Engineer: The target is a DUF1722 domain-containing protein from Salinicoccus, possibly just one domain of it, and the binder is a nanobody.

Target sequence: MKERGRIEQLWAHEKYSVMYHSQSHYERIRAALKNEPTFETVVSLIESAKAVPPAQGSMTNAFDHMWGYFKNICNEAEKEQYREMKRAFLSGNIAGATLITFLHHLSEKYEVDYLLQSSLLQSEE

Starting design: DVQLVESGGGLVQPGGSLRLSCAYSGSILFDYEMDWYRQAPGKERELVAGITDVGSGGADSTNYADSVKGRFTISRDSAKNTVYLQMNSLKPEDTAVYYCNAEIELQFGFKFYWGQGTQVTVSS

The predicted pose of the binder on its target:
Amino acid sequence: MKERGRIEQLWAHEKYSVMYHSQSHYERIRAALKNEPTFETVVSLIESAKAVPPAQGSMTNAFDHMWGYFKNICNEAEKEQYREMKRAFLSGNIAGATLITFLHHLSEKYEVDYLLQSSLLQSEE
Amino acid sequence: DVQLVESGGGLVQPGGSLRLSCAYSGSILFDYEMDWYRQAPGKERELVAGITDVGSGGADSTNYADSVKGRFTISRDSAKNTVYLQMNSLKPEDTAVYYCNAEIELQFGFKFYWGQGTQVTVSS
Repeated sequence: MKERGRIEQLWAHEKYSVMYHSQSHYERIRAALKNEPTFETVVSLIESAKAVPPAQGSMTNAFDHMWGYFKNICNEAEKEQYREMKRAFLSGNIAGATLITFLHHLSEKYEVDYLLQSSLLQSEE
Repeated sequence: DVQLVESGGGLVQPGGSLRLSCAYSGSILFDYEMDWYRQAPGKERELVAGITDVGSGGADSTNYADSVKGRFTISRDSAKNTVYLQMNSLKPEDTAVYYCNAEIELQFGFKFYWGQGTQVTVSS
């Protein structure tokens, strides 16, 4: 595997975890990926991003991005469930893990392989 | 394979307007993030504007370089697989080749795709 290919696979795997932790780190890594970084540099940037404690805003942003893959293919009950779970998350009544589990379930149901490969969705195993 | 084709460039007077289009084709399996970059002669390529698809609200997330805020607007037409850059109040400093860039998530990876560019010249 060429170094660029390893970087691309790593980013695909970690993208939503980085977004979940920090939007600003997410944007910095995207910019770095356009400038021919080394694999070790990208690993270090991802580790730095994941060291930031996730805030409710960055977590919500990651959930909304993943939800975007389902909004046009899922049923009305699932749309309502996402809206209710997001409201409950924002009010502190459920943990982010609950939304991760729901999005993982939808990824399995609708066979969205690239979300299933995301480290964020795999973190609840 | 994904192909990106920019269009809409040209010669315009200061204060004028242009709308750039970036059409993409090929198999796209997922969410995408699209950016416009520009490069003037002898200068480094710089980010102009970016757009991503955002979840249940349907609203796009956009960002802009400080030099173009309030003058440029990025937008998307998903039905036509096209991203637009509306450029108003153009200045000579906006003269550059404008490039469309897509970050496209594949089943087991990621690719950055670049268009060939479209020339924008702002001159009296």

How does the nanobody sit?

Analyst: All structures and outcomes here are computed, not measured, with binding changes reflecting how a prediction model scores each variant's interface. Numbering is sequential along each chain, not by an antibody scheme.

The site is mostly helical. Binder Glu33, Asp35 and Glu103 form salt bridges with target Arg30, Asp35 also pairs with target Lys34, and binder Glu105 pairs with target Lys15. CDR3 lays aromatic rings on target Trp11 and Leu33, CDR1 touches target Tyr69, and CDR2 runs along the target from Asp64 to Lys71.

Engineer: What does Q107Y do? That CDR3 glutamine hydrogen-bonds to target Asp113.

Analyst: Predicted affinity falls. The candidate has no reliable pose, so it is only an inference that the tyrosine ring is too bulky here.

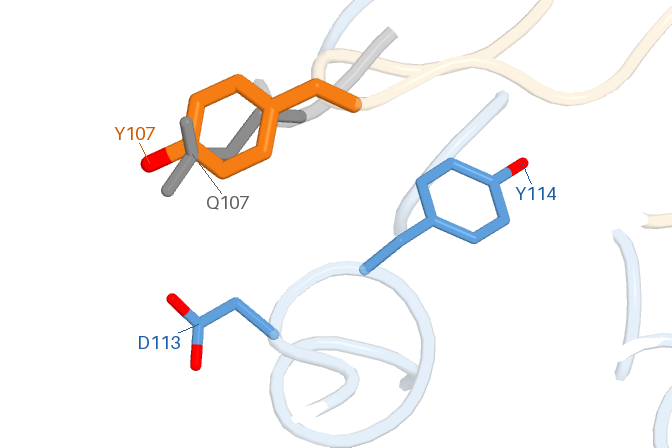
Q107Y beside target Asp113 and Tyr114, with the old side chain gray, the new one orange and target residues blue. Only one of the repeated predictions is pictured each time, with dashes for its possible hydrogen bonds; some don't hold up in repeat predictions, and the text doesn't count them.

Engineer: And F110T? Phe110 in CDR3 rests against target Glu8, Trp11, Ala12 and Lys15.

Analyst: It ranks higher and becomes the parent sequence, the base for further mutations. Threonine keeps the contact with target Trp11 and adds a hydrogen bond to target Tyr114. A small hydroxyl-bearing side chain may suit this partly polar patch better than a large ring.

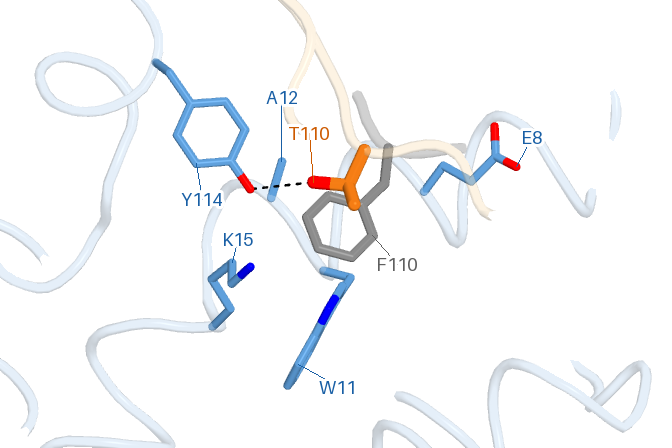
F110T among target Glu8, Trp11, Ala12, Lys15 and Tyr114.

Engineer: N101Q/F112G also alters CDR3. Asn101 hydrogen-bonds to target Lys34, and Phe112 lies against target Trp11, Leu33 and Lys34.

Analyst: That candidate is far inferior by the score and cannot be placed with confidence. Glycine removes a hydrophobic ring, and glutamine may overreach the lysine, but their effects cannot be separated.

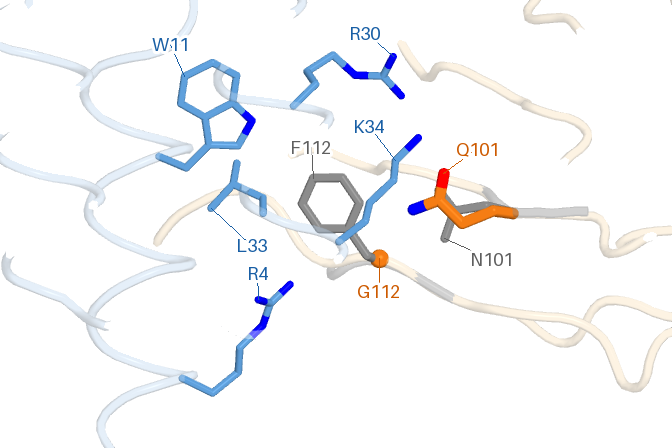
N101Q/F112G laid onto the parent's pose, near target Trp11, Leu33 and Lys34.

Engineer: What about D31V/E33L in CDR1? Asp31 has no steady contact in this parent, while Glu33 bonds to target Tyr26 and Arg30.

Analyst: Predicted affinity falls sharply, and no dependable pose emerges. Leucine can supply neither the hydrogen bond nor the salt bridge of glutamate, a plausible cause, though valine may contribute.

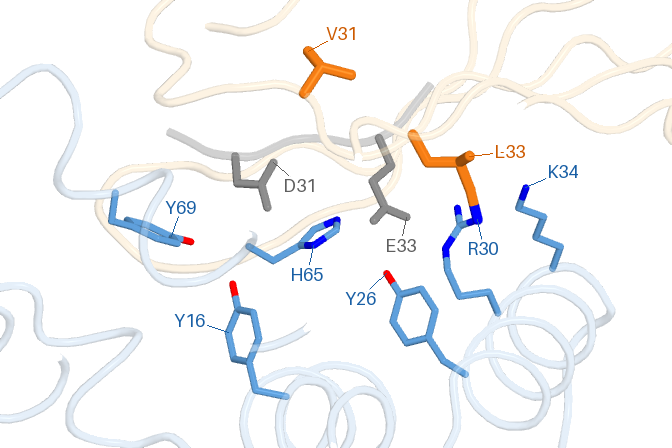
D31V/E33L with target Tyr26, Arg30, His65 and Tyr69.

Engineer: E103R reverses a CDR3 charge. Glu103 hydrogen-bonds to target Trp11 and forms salt bridges with target Lys15 and Arg30.

Analyst: It is expected to hurt badly. The new contacts are uncertain, but arginine between two positive target residues probably turns attraction into repulsion.

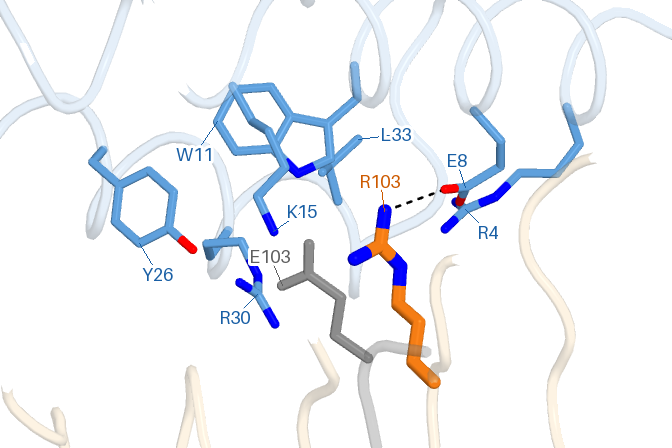
E103R amid target Trp11, Lys15 and Arg30.

Engineer: How does F30L fare? That CDR1 ring sits on target Gly68 and Tyr69.

Analyst: It ranks about level and is not kept. Leucine only grazes those residues, while binder Asp31 gains a hydrogen bond to target His65. Either that compensates or the ring contributes little.

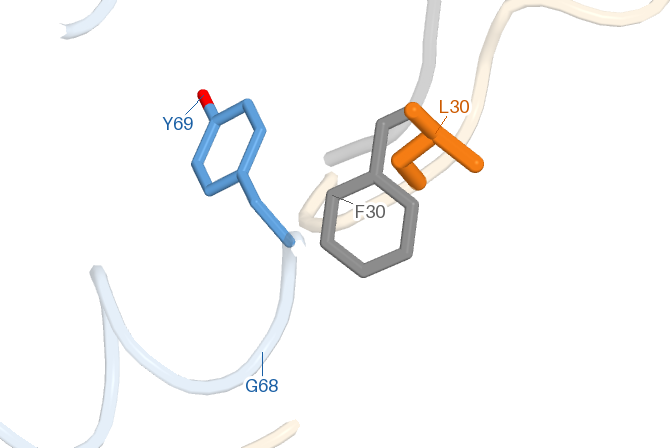
F30L next to target Gly68 and Tyr69.

Engineer: And Q107S, replacing the glutamine that touches and hydrogen-bonds to target Asp113?

Analyst: Predicted affinity is essentially unchanged, and glutamine stays. Ser107 makes a backbone hydrogen bond with target Gln117. Since a small polar residue is tolerated, tyrosine's trouble looks more like bulk than a missing bond.

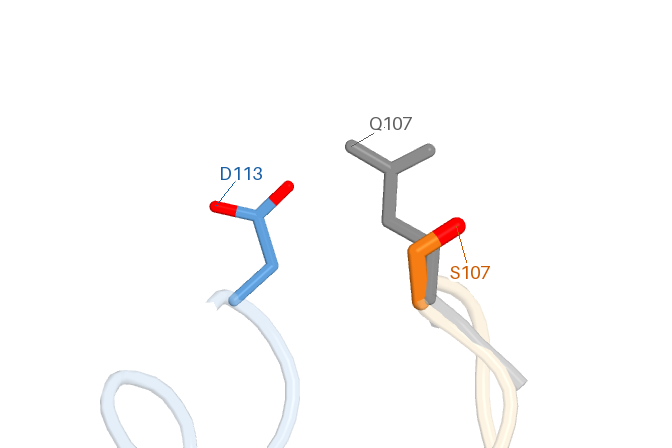
Q107S beside target Asp113.

Engineer: E33D/F112M shortens the acid that meets target Tyr26 and Arg30, and replaces the ring on target Trp11, Leu33 and Lys34.

Analyst: The candidate ranks far lower, without a trustworthy pose. Charge and hydrophobic character are both preserved, so reach or shape probably matters at one or both positions.

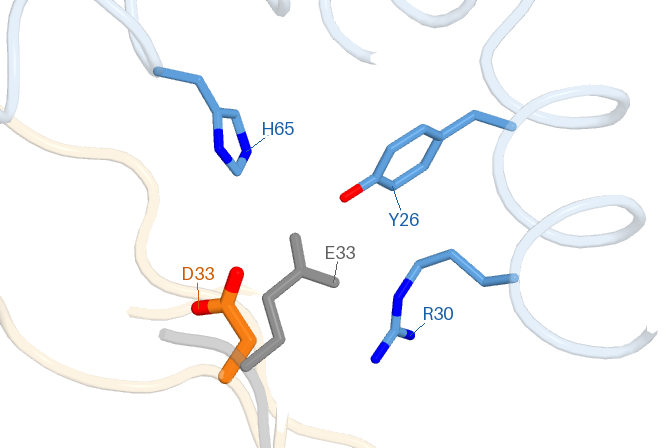
E33D laid onto the parent's pose, near target Tyr26, Arg30 and His65.

Engineer: What of S56G in CDR2? Ser56 leans on target Trp67 and hydrogen-bonds to it.

Analyst: Predicted affinity rises, so the parent sequence now carries S56G/F110T. Gly56 makes a backbone-to-backbone hydrogen bond with target Asp64, and binder Asp31 gains a bond to target His65. Glycine's flexibility may let the loop settle more comfortably against the helix.

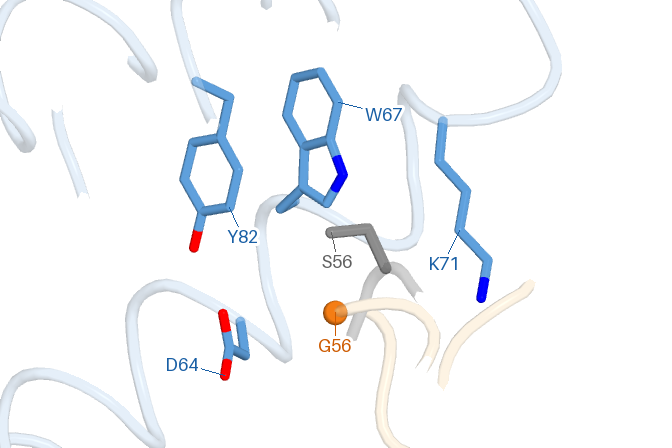
S56G with target Asp64, Trp67 and Lys71.

Engineer: Consider G55V/F108D. Binder Gly55 lightly brushes target Asp64, Trp67, Gly68 and Lys71, and binder Phe108 just reaches target Gln9.

Analyst: By the score, it is much inferior. Valine presses on target Gly68 and Lys71, aspartate hardly meets target Gln9, and binder Gln107 loses its hydrogen bond to target Asp113. Valine might restrict CDR2, or the added charge might unsettle CDR3.

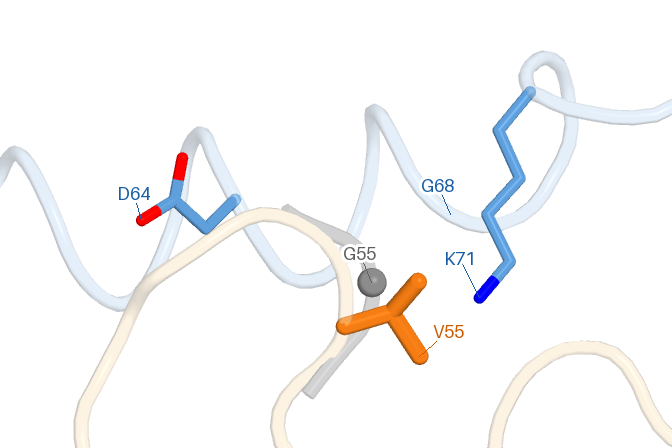
G55V near target Asp64, Gly68 and Lys71.

Engineer: What happens with E33Y alone? The glutamate still bonds to target Tyr26 and Arg30.

Analyst: Predicted affinity falls steeply. Tyrosine lies against both residues but makes neither the hydrogen bond nor the salt bridge, and binder Gln107 loses its bond to target Asp113. Filling the space seems no substitute for a well-placed carboxylate.

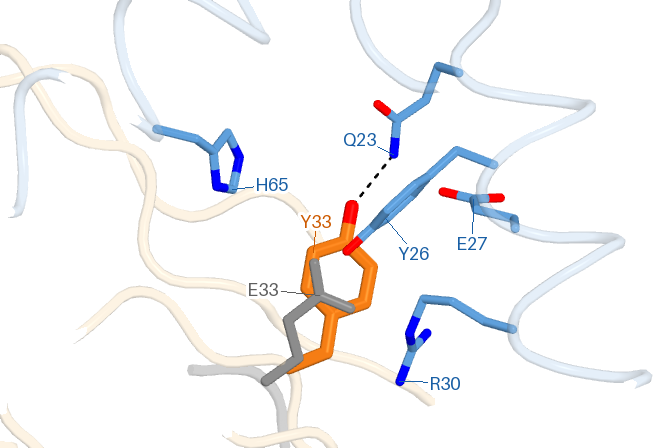
E33Y alongside target Tyr26 and Arg30.

Engineer: And L106P/F112L in CDR3? Leu106 skims target Tyr114, and Phe112 covers target Trp11, Leu33 and Lys34.

Analyst: This pair is expected to hurt greatly, and its pose is unresolved. Proline could distort the loop, or leucine could fit less well than the flat ring.

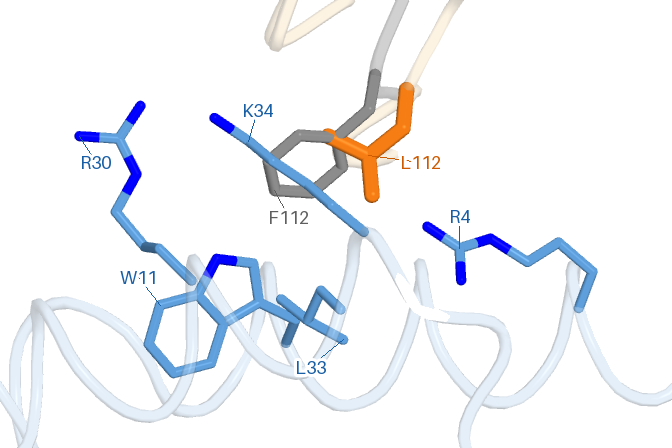
F112L near target Trp11, Leu33 and Lys34.

Engineer: L29F/D31P changes CDR1. Leu29 scarcely meets target Tyr114, while Asp31 now hydrogen-bonds to target Tyr16 and His65 and touches target Tyr69.

Analyst: It roughly ties with the parent sequence, which stays. Phenylalanine finds no lasting contact, and proline still touches target Tyr69. Binder Glu105 gains hydrogen bonds to target Tyr16 and Tyr69, perhaps offsetting those lost with the aspartate.

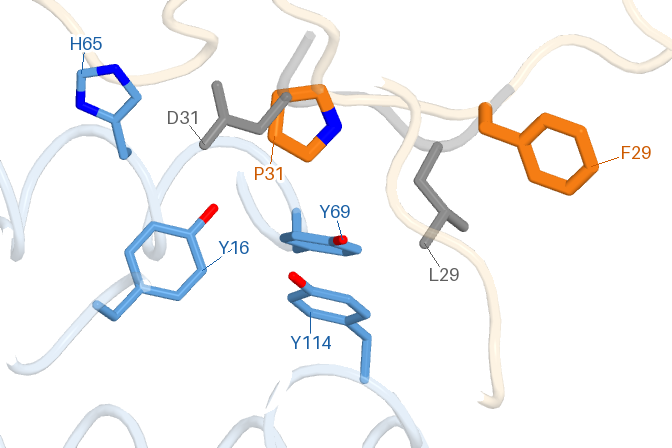
L29F/D31P with target Tyr16, His65, Tyr69 and Tyr114.

Engineer: What about T110E? The threonine touches target Trp11 and hydrogen-bonds to target Tyr114.

Analyst: It ranks lower. Glutamate keeps both contacts and adds packing on target Ala12 and a salt bridge to target Lys15, so its own contacts do not explain the drop. Binder Glu105 gains bonds to target Tyr16 and Tyr69, but binder Asp31 loses hold of target His65 and Tyr69. A longer, charged residue may shift the fit.

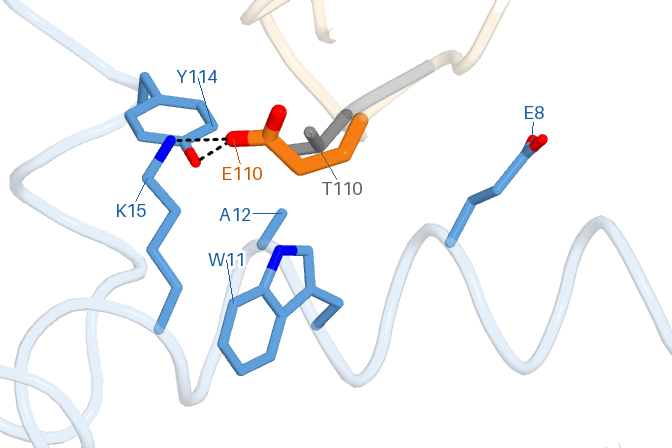
T110E among target Trp11, Ala12, Lys15 and Tyr114.

Engineer: How does D31N/G109A do? Binder Asp31 contacts target Tyr16, His65 and Tyr69, and Gly109 in CDR3 grazes target Glu8, Ala12 and Tyr114.

Analyst: It is superior by the score, and both mutations join the parent sequence. Alanine rests on target Glu8, while asparagine only brushes target His65, Gly68 and Tyr69. Binder Gly56 loses its bond to target Asp64. Binder Glu105 bonds to target Tyr16 and Tyr69, but that also happens in candidates that do not improve. Alanine may steady CDR3, though neither mutation can take the credit alone.

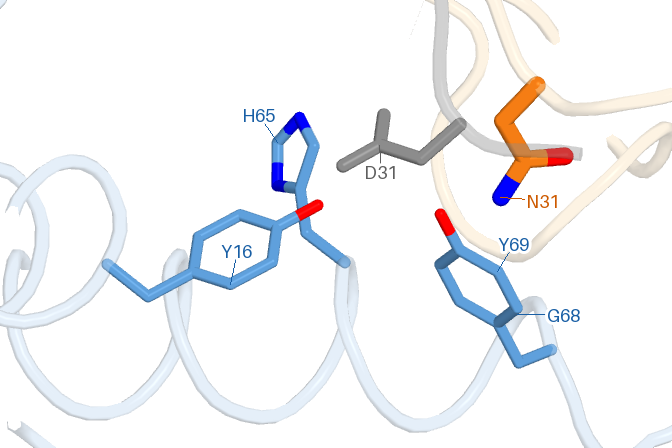
D31N near target Tyr16, His65, Gly68 and Tyr69.

Engineer: G55N/G58L replaces two CDR2 glycines. Both lightly touch target Lys71, and Gly55 also skims target Gly68.

Analyst: Predicted affinity holds about steady, and the pair is not adopted. Asparagine makes only glancing contacts and leucine no steady ones. Binder Thr52 and Phe112 lose their packing on target His65 and Trp11, respectively. The two positions seem peripheral enough to accept these side chains.

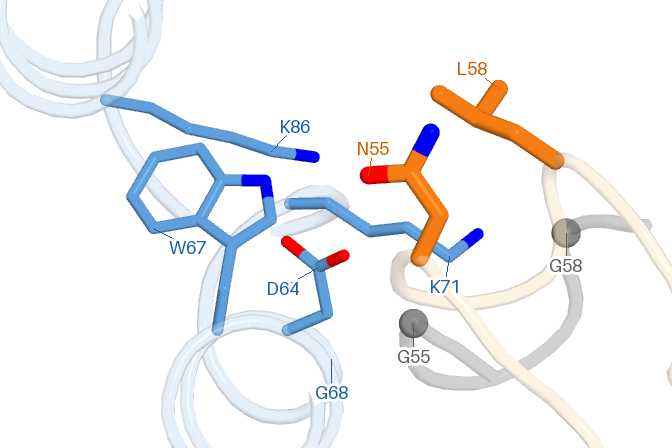
G55N/G58L beside target Asp64, Trp67, Gly68 and Lys71.

Engineer: And D35N/E103R? Binder Asp35 pairs with target Arg30 and Lys34, and binder Glu103 bonds to target Trp11, Lys15 and Arg30.

Analyst: The candidate ranks far lower and has no credible pose. It probably disrupts the charge pairing, but E103R is already very costly alone, so the effect of D35N is unknown.

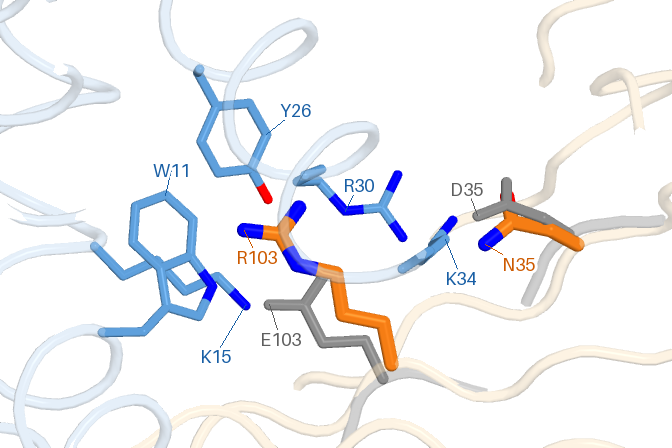
D35N/E103R laid onto the parent's pose, near target Lys15, Arg30 and Lys34.

Engineer: Which design is best overall?

Analyst: The one carrying D31N/S56G/G109A/F110T. It ranks far higher than the start, with moderate confidence in its predicted interface.

Final design: DVQLVESGGGLVQPGGSLRLSCAYSGSILFNYEMDWYRQAPGKERELVAGITDVGGGGADSTNYADSVKGRFTISRDSAKNTVYLQMNSLKPEDTAVYYCNAEIELQFATKFYWGQGTQVTVSS

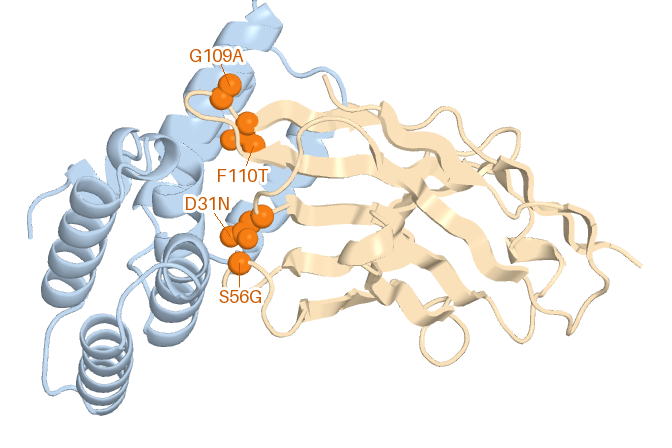
The whole final complex, with the target pale blue, the binder pale orange and side chains that differ from the start as orange spheres.

Engineer: What does this target want from a binder?

Analyst: The predictions favor acids facing target Lys15, Arg30 and Lys34. The clearest cases are binder Glu33 and Glu103, where single replacements are very costly. Binder Asp35 and Glu105 complete that network, though neither is tested alone.

They also favor keeping binder Phe112 against target Trp11, Leu33 and Lys34. Every candidate replacing it ranks far lower, although each carries a second mutation. Elsewhere on the binder, they prefer small, neutral threonine at 110, flexible glycine at 56, glutamine or serine at 107, and Asn31 together with Ala109.

They disfavor arginine at binder position 103, tyrosine at 33 or 107, glutamate at 110, and the G55V/F108D pair. Extra contacts alone do not ensure higher predicted affinity, which seems to depend on charge, reach and loop shape fitting together.